Designing a minibinder against a bacterial DNA alkylation repair enzyme

The target is a bacterial DNA alkylation repair enzyme: MKPETHATPTAQDIIAELNALGNPDKAAHLSRFFKTGKGQYGEGDLFLGITVPEQRSIALKYRKATPPVLAELISSPYHEIRLTGLLILVDQFTKNKDEAFRQTCVDFYLSQTRNINNWDLVDLTCYKLLGVWLTDKDRGILYVLAHSSNMWEQRIAIVSCMHFVRQGDFRDCLAISDLLLNHPHDLIHKAVGWLLRETGKKDRQVLKDFLSSRSSRMPRTMLRYAIEHFPEEERKKYLSSH

The starting binder is: MTSKELALAQLERLQELRDIVLNAAKKGYFPNPYFKPGTPEQKKAKRYLKDAAKRLLKAYGGEVLSPKEYKKIKKELK

A model of the two together, with the target as the first chain:
């Protein structure tokens, strides 16, 4: 029998199950993969060695976790514990269409951006929550995030636009890409380049128009990502315009 | 961190995001309307983040904060 079947789970209940799934060898691999060394983008992040499918399974099991429990998970020094908390939040948002409830999920997500501090934490969550929410709403919050000094908030801004891009709405993706065009960080170059590539998949001419006045001053990785699907002759032309 | 401390950190983060909008005037260049003083867009962004903090406070109020703490924070979010 489940203990207190109507009681909300504690953060410790969820953490205990995540710890039981931990694998030290996988943890060491993930630490290297996510660049946790000094000066690297994931500096200081800790791993338990849990796969994303395992995290999703735990997130589904504990889908009724309350906001205080989610806050405890998302404040964890352990990457997979933060991600599990965010996956629960995204599931709650997705499965409950009530506008007031969804607004609460969005407010909560925005309140946690200091802890959404690695590329997968952003990429697996923001477009399914902020992107979906903002589809038919004022998108000003994305521009606030794009002007943050926190590069993960800047990444949330551009990656949230994936939801709009997949629906053929390129306005904010292009505007935010322009705001981030001269960003110094490789992970922003890759995120912007990725979103521009997806724009070009939907409408090649829209991407070409964006690039026509910008390609010479774009970071090379960003440009290379954006034009990945262009014919080789065209890619060479764009990349040589440096 | 305690549940109270976590709630306060969340409210602080929302205020910090609002501060981005409030401090943009110092730069003198506004590439989009959400940072240009006096535009409807700037006013909407400021209000949105203030309202987000108020909504979060209301969601936590009775479960995490004492009535005294709740009242104090509500006054500070004006």
């Amino acid at each position: 029998m489940k203990p207190e079947t109507h009681a909300t789970p504690t953060a410790q209940d969820i953490i205990a199950e995540l710890n039981a799934l931990g694998n030290p060898d996988k943890a060491a691999h993930l630490s290297r993969f996510f660049k946790t060394g000094k000066g690297q983008y994931g500096e200081g992040d800790l791993f338990l060695g849990i796969t994303v499918p395992e995290q999703r399974s735990i997130a589904l099991k504990y889908r009724k976790a309350t906001p205080p429990v989610l806050a405890e998970l998302i404040s964890s020094p352990y990457h997979e514990i933060r991600l599990t908390g965010l996956l629960i939040l995204v599931d709650q948002f997705t499965k409950n269409k009530d506008e007031a409830f969804r607004q609460t999920c969005v407010d909560f997500y925005l309140s946690q951006t200091r802890n959404i501090n690695n590329w997968d934490l952003v990429d697996l969550t923001c477009y399914k929550l902020l992107g979906v929410w903002l589809t038919d709403k004022d998108r000003g919050i994305l521009y606030v995030l794009a002007h943050s000094s926190n590069m993960w908030e800047q990444r949330i801004a551009i990656v949230s636009c994936m939801h709009f891009v997949r629906q053929g709405d390129f306005r904010d993706c292009l505007a935010i890409s322009d705001l981030l065009l001269n960003h110094p960080h490789d992970l922003i170059h890759k995120a912007v380049g990725w979103l521009l590539r997806e724009t070009g998949k939907k409408d090649r001419q829209v991407l070409k128009d964006f690039l026509s006045s910008r390609s010479s001053r774009m970071p090379r990785t960003m440009l290379r990502y954006a034009i990945e699907h262009f014919p080789e002759e065209e890619r060479k032309k764009y990349l040589s315009s440096h | 961190m305690t549940s109270k401390e976590l709630a306060l950190a969340q409210l602080e983060r929302l205020q910090e995001l609002r501060d981005i909008v409030l401090n943009a005037a110092k730069k003198g260049y506004f590439p989009n309307p959400y940072f240009k003083p006096g535009t409807p867009e700037q006013k909407k962004a400021k209000r949105y983040l203030k309202d987000a903090a108020k909504r979060l406070l209301k969601a936590y109020g009775g479960e995490v904060l004492s009535p005294k703490e709740y009242k104090k924070i509500k006054k500070e979010l004006k």

All structures and binding outcomes here are computed, not measured.

The first design carries Glu63Gln, in a loop after the binder's second helix. Predicted affinity falls relative to its parent, the starting sequence. The glutamate has no stable contact, and the glutamine only grazes target Pro68. These contacts do not explain the decline, though the lost negative charge may matter.

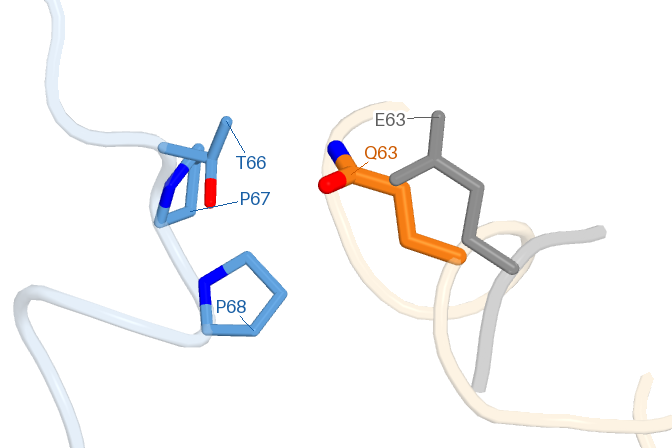
Glu63Gln near target Thr66, Pro67 and Pro68, with the old side chain gray, the new one orange and target residues blue. Throughout, dashed lines are the polar contacts of just the one model drawn; the description keeps to bonds found in a majority of the models.

Glu12Arg, in the first helix, greatly hinders predicted binding. The glutamate lies just within reach of target Arg114, whereas the arginine finds no partner, and binder Gln10 loses its packing against target Gln112. Repulsion between the two arginines is a plausible cause.

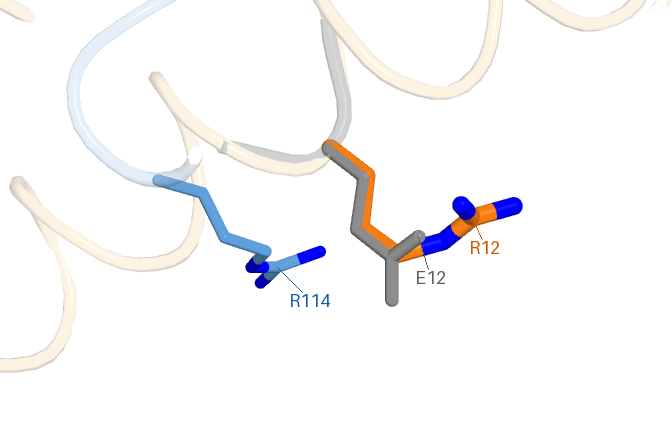
Glu12Arg beside target Arg114.

With Leu14Val and Leu49Ile, one in each helix, the binder is expected to bind far more weakly than the parent. Originally, Leu14 rests against target Leu110 and Ser111, and Leu49 against target Ile141 and Val144. The variant cannot be placed reliably on the target. Both new side chains branch close to the backbone, which helices tend to disfavor, but their effects cannot be separated here.

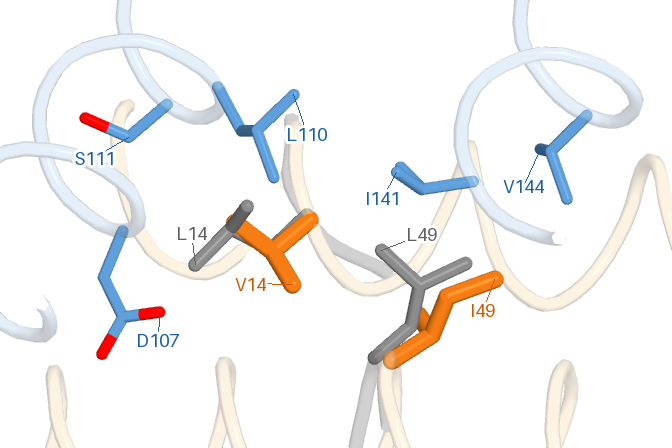
Leu14Val and Leu49Ile with target Asp107, Leu110, Ser111, Ile141 and Val144.

For Lys4Ala with Asp19Asn, both in the first helix, the prediction is sharply reduced binding. Neither original residue holds a contact with the target, yet the variant has no dependable binding orientation. The contacts offer no explanation, and the parent stands.

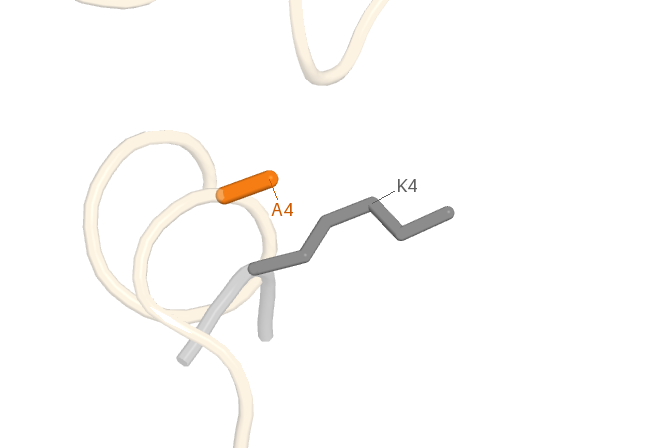
Lys4Ala, with no target residue near enough to show.

Leu6Lys, early in the first helix, brings a large decrease in computed binding. Leucine lies against target Ala71 and Glu72, while lysine keeps only Glu72 and forms no salt bridge with it. Nonpolar packing seems to be worth more here than an opposite charge.

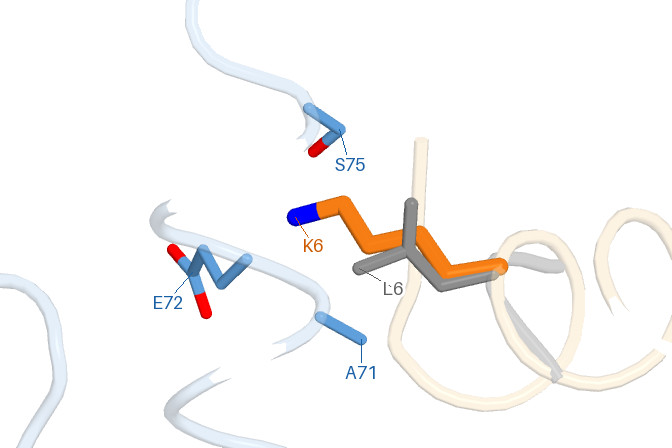
Leu6Lys beside target Ala71, Glu72 and Ser75.

The binder bearing Val21Met in the first helix and Ala52Lys in the second is predicted to underperform the parent by a wide margin. In the parent, Val21 meets target Val144 and Ala52 meets target Asp107. The variant's placement is uncertain. Either longer side chain could crowd the interface.

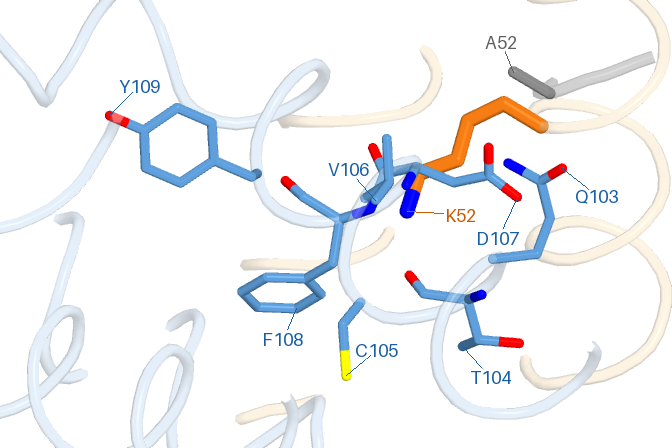
Ala52Lys, overlaid on the parent's pose, with target Gln103, Thr104, Asp107 and Phe108 among the residues shown.

Ala45Ile, in the second helix, raises predicted affinity. Alanine scarcely reaches target Val144, but isoleucine packs against Gly140, Ile141 and Val144, apparently filling spare room over a hydrophobic patch. Elsewhere, binder Tyr29 gains contact with target His147, while binder Phe35 and Tyr48 lose their packing against target Val144 and Ile141, respectively. This design becomes the parent.

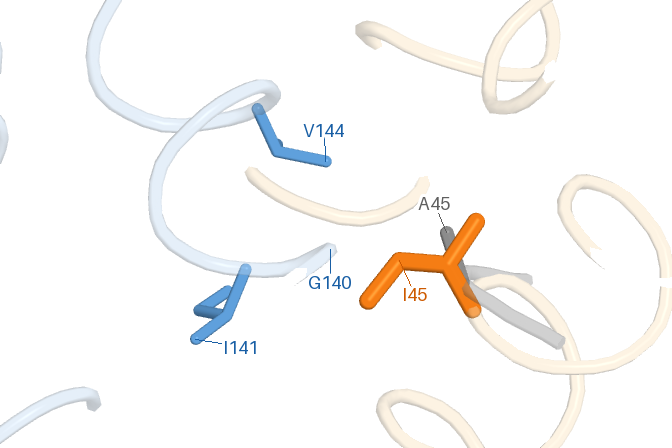
Ala45Ile with target Gly140, Ile141 and Val144.

For this new parent, Asp51Arg in the second helix is about neutral for predicted binding. Neither side chain engages the target, which probably explains why the charge reversal is tolerated. The mutation is not kept.

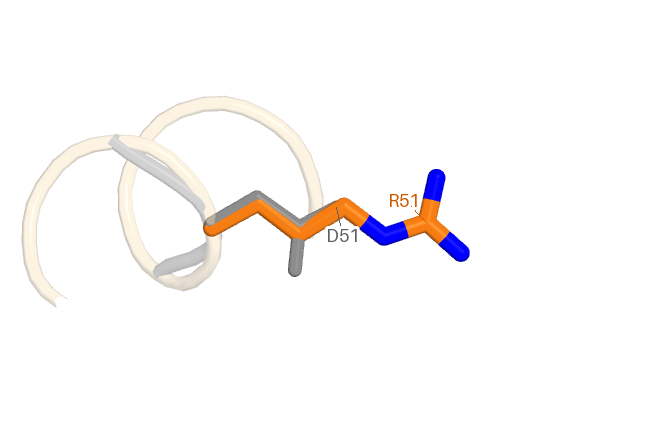
Asp51Arg, with no target residue close enough to draw.

With Leu14Val alone, the binder is expected to bind about as strongly as the parent. The shorter valine keeps target Ser111 but loses Leu110. Binder Asn32 and Leu56 gain packing against target Tyr143 and Asp107, respectively, as binder Gln10 and Ala52 lose theirs against target Gln112 and Asp107. The earlier double mutant may therefore have suffered from Leu49Ile or from the combination, although the parent has since changed. Leu14 stays.

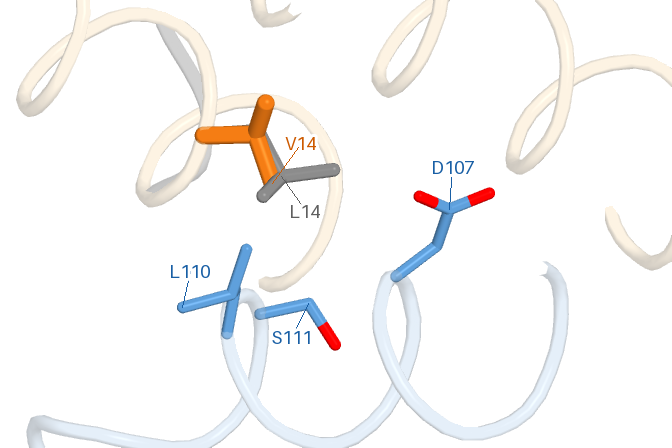
Leu14Val with target Asp107, Leu110 and Ser111.

For Ala52Lys alone, the prediction is greatly reduced binding. Alanine sits against target Asp107, whereas lysine only brushes it despite the opposite charge, and the binder shifts. Binder Met1 picks up target Ala71, binder Leu6 trades target Glu72 for Pro67 and Phe108, and binder Gln10 loses its hydrogen bond to target Ser111 and its packing against Gln112. The likely lesson is that position 52 has too little room for lysine.

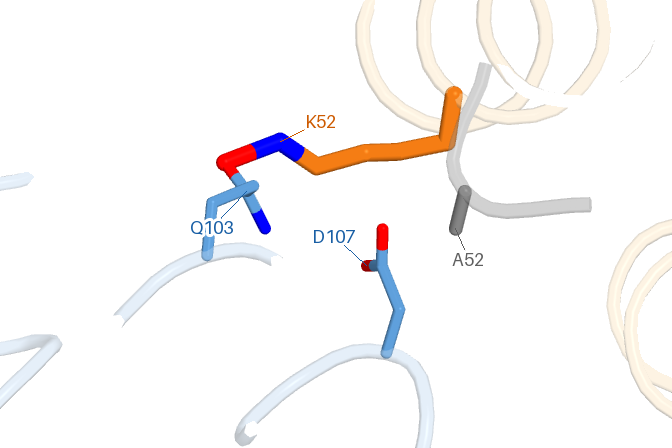
Ala52Lys beside target Gln103 and Asp107.

Phe35Ser, in the loop between the helices, gives a decrease in computed binding. The phenylalanine ring lies against target Tyr143 and His147, and the small, polar serine holds neither. The lost aromatic packing probably accounts for the decline.

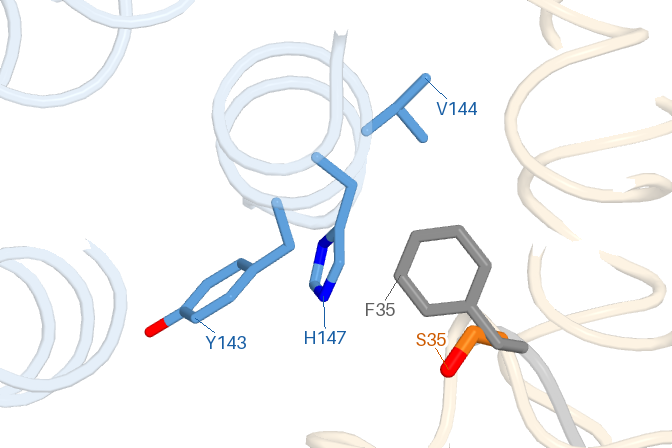
Phe35Ser with target Tyr143, Val144 and His147.

The binder bearing Leu14Pro and Tyr60Leu is predicted to fall far short of the parent. Before mutation, Leu14 contacts target Leu110 and Ser111, and Tyr60, in the loop after the second helix, contacts target Pro67 and Pro68. Afterward, no convincing bound arrangement emerges. Proline lacks the backbone hydrogen bond donor that a helix needs, making it the natural suspect, but losing the tyrosine ring may also contribute.

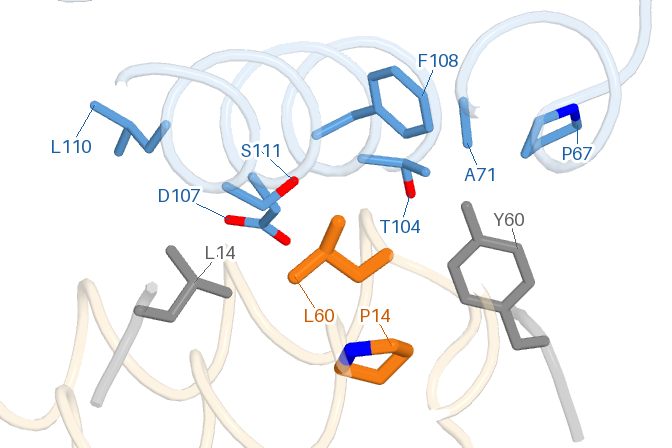
Leu14Pro and Tyr60Leu, overlaid on the parent's pose, with target residues including Pro67, Phe108, Leu110 and Ser111.

Glu63Gln together with Lys78Glu, at the binder's C terminus, moves predicted affinity up. Gln63 packs against target Pro68, which the glutamate only skims, and binder Tyr60 gains contact with target Phe108. Position 78 makes no lasting contact in either form. Since Glu63Gln alone is unfavorable in the starting sequence, the gain may depend on Lys78Glu, on the presence of Ile45, or on both. The two mutations are carried forward in a new parent.

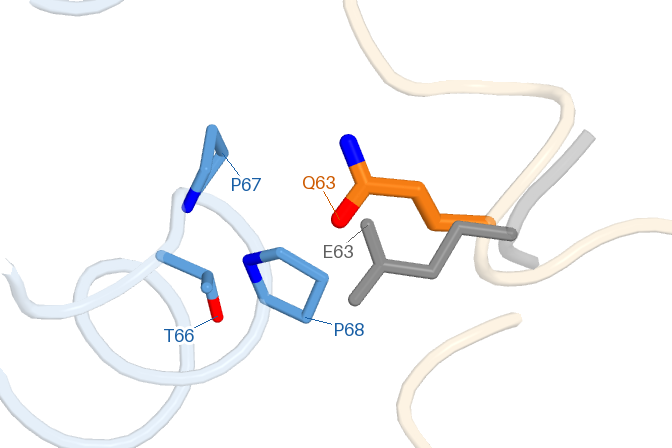
Glu63Gln with target Thr66, Pro67 and Pro68.

Ala24Lys, late in the first helix, leaves predicted binding about the same. Unlike alanine, lysine reaches target His147, but binder Pro31 loses that same partner and binder Phe35 loses target Tyr143. The changes appear to cancel, and Ala24 is retained.

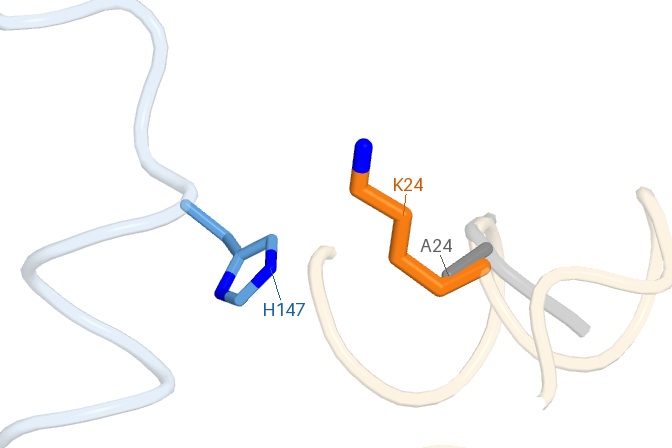
Ala24Lys beside target His147.

With Leu14Tyr and Tyr60Trp, the binder is expected to bind more weakly than the parent. Tyr14 keeps target Leu110 and Ser111, packs against Asp107 and hydrogen bonds to its backbone. Trp60, however, gives up target Pro67, Pro68 and Phe108. Binder Gln10 also loses its hydrogen bond to target Ser111 and its packing against Gln112, and binder Tyr48 loses its hydrogen bond to target Gln103. The larger rings seem to disturb more than they add, though neither can be blamed alone.

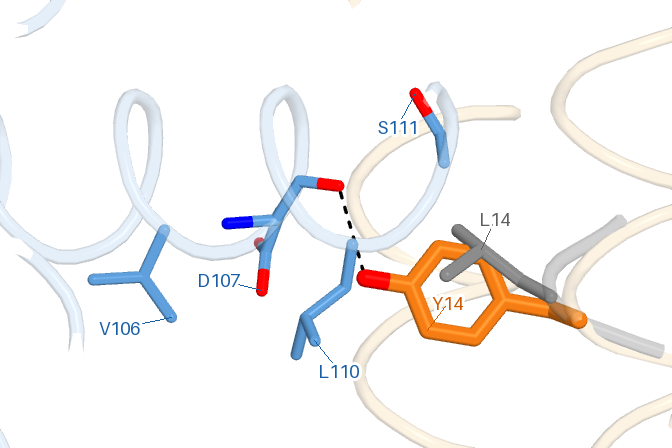
Leu14Tyr with target Val106, Asp107, Leu110 and Ser111.

The best design overall carries Ala45Ile, Glu63Gln and Lys78Glu. It is predicted to bind far better than the starting binder, with a confidently modelled interface. Its sequence is: MTSKELALAQLERLQELRDIVLNAAKKGYFPNPYFKPGTPEQKKIKRYLKDAAKRLLKAYGGQVLSPKEYKKIKKELE

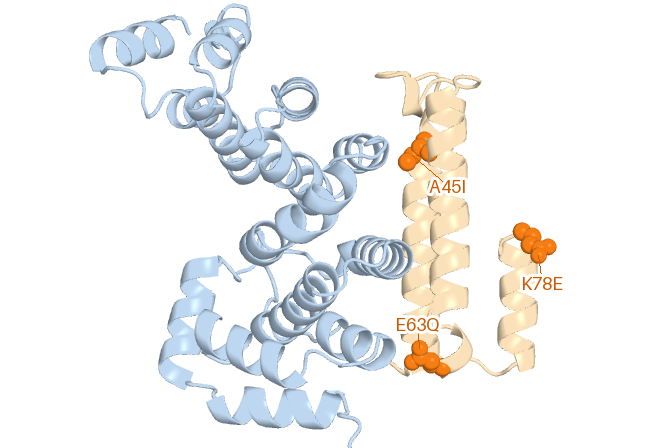
The final complex, with the target pale blue, the binder pale orange and side chains that differ from the start as orange spheres.

Against this target, the predictions favor hydrophobic coverage of target Gly140, Ile141 and Val144. Binder Ile45 provides the clearest gain, alongside Ile20, Val21 and Leu49. They also favor leucine over lysine at binder position 6, a small residue at 52, and an aromatic ring at 35 facing target Tyr143 and His147. Position 14 accepts leucine or, with Ile45 present, valine. Binder Tyr60 covers target Pro67, Pro68 and Phe108, while binder Gln63 is favored only in the company of Glu78 and Ile45.

Polar contacts complete the modelled interface, although none of these binder residues is mutated directly. Gln10, Tyr34 and Tyr48 hydrogen bond to target Ser111, Asp138 and Gln103, and binder Arg13, Lys44 and Arg55 form salt bridges with target Glu153, Asp138 and Asp107, respectively. The predictions argue against lysine at binder positions 6 and 52, arginine at 12 and serine at 35, and, less certainly, against proline at 14 or larger rings at 14 and 60 together.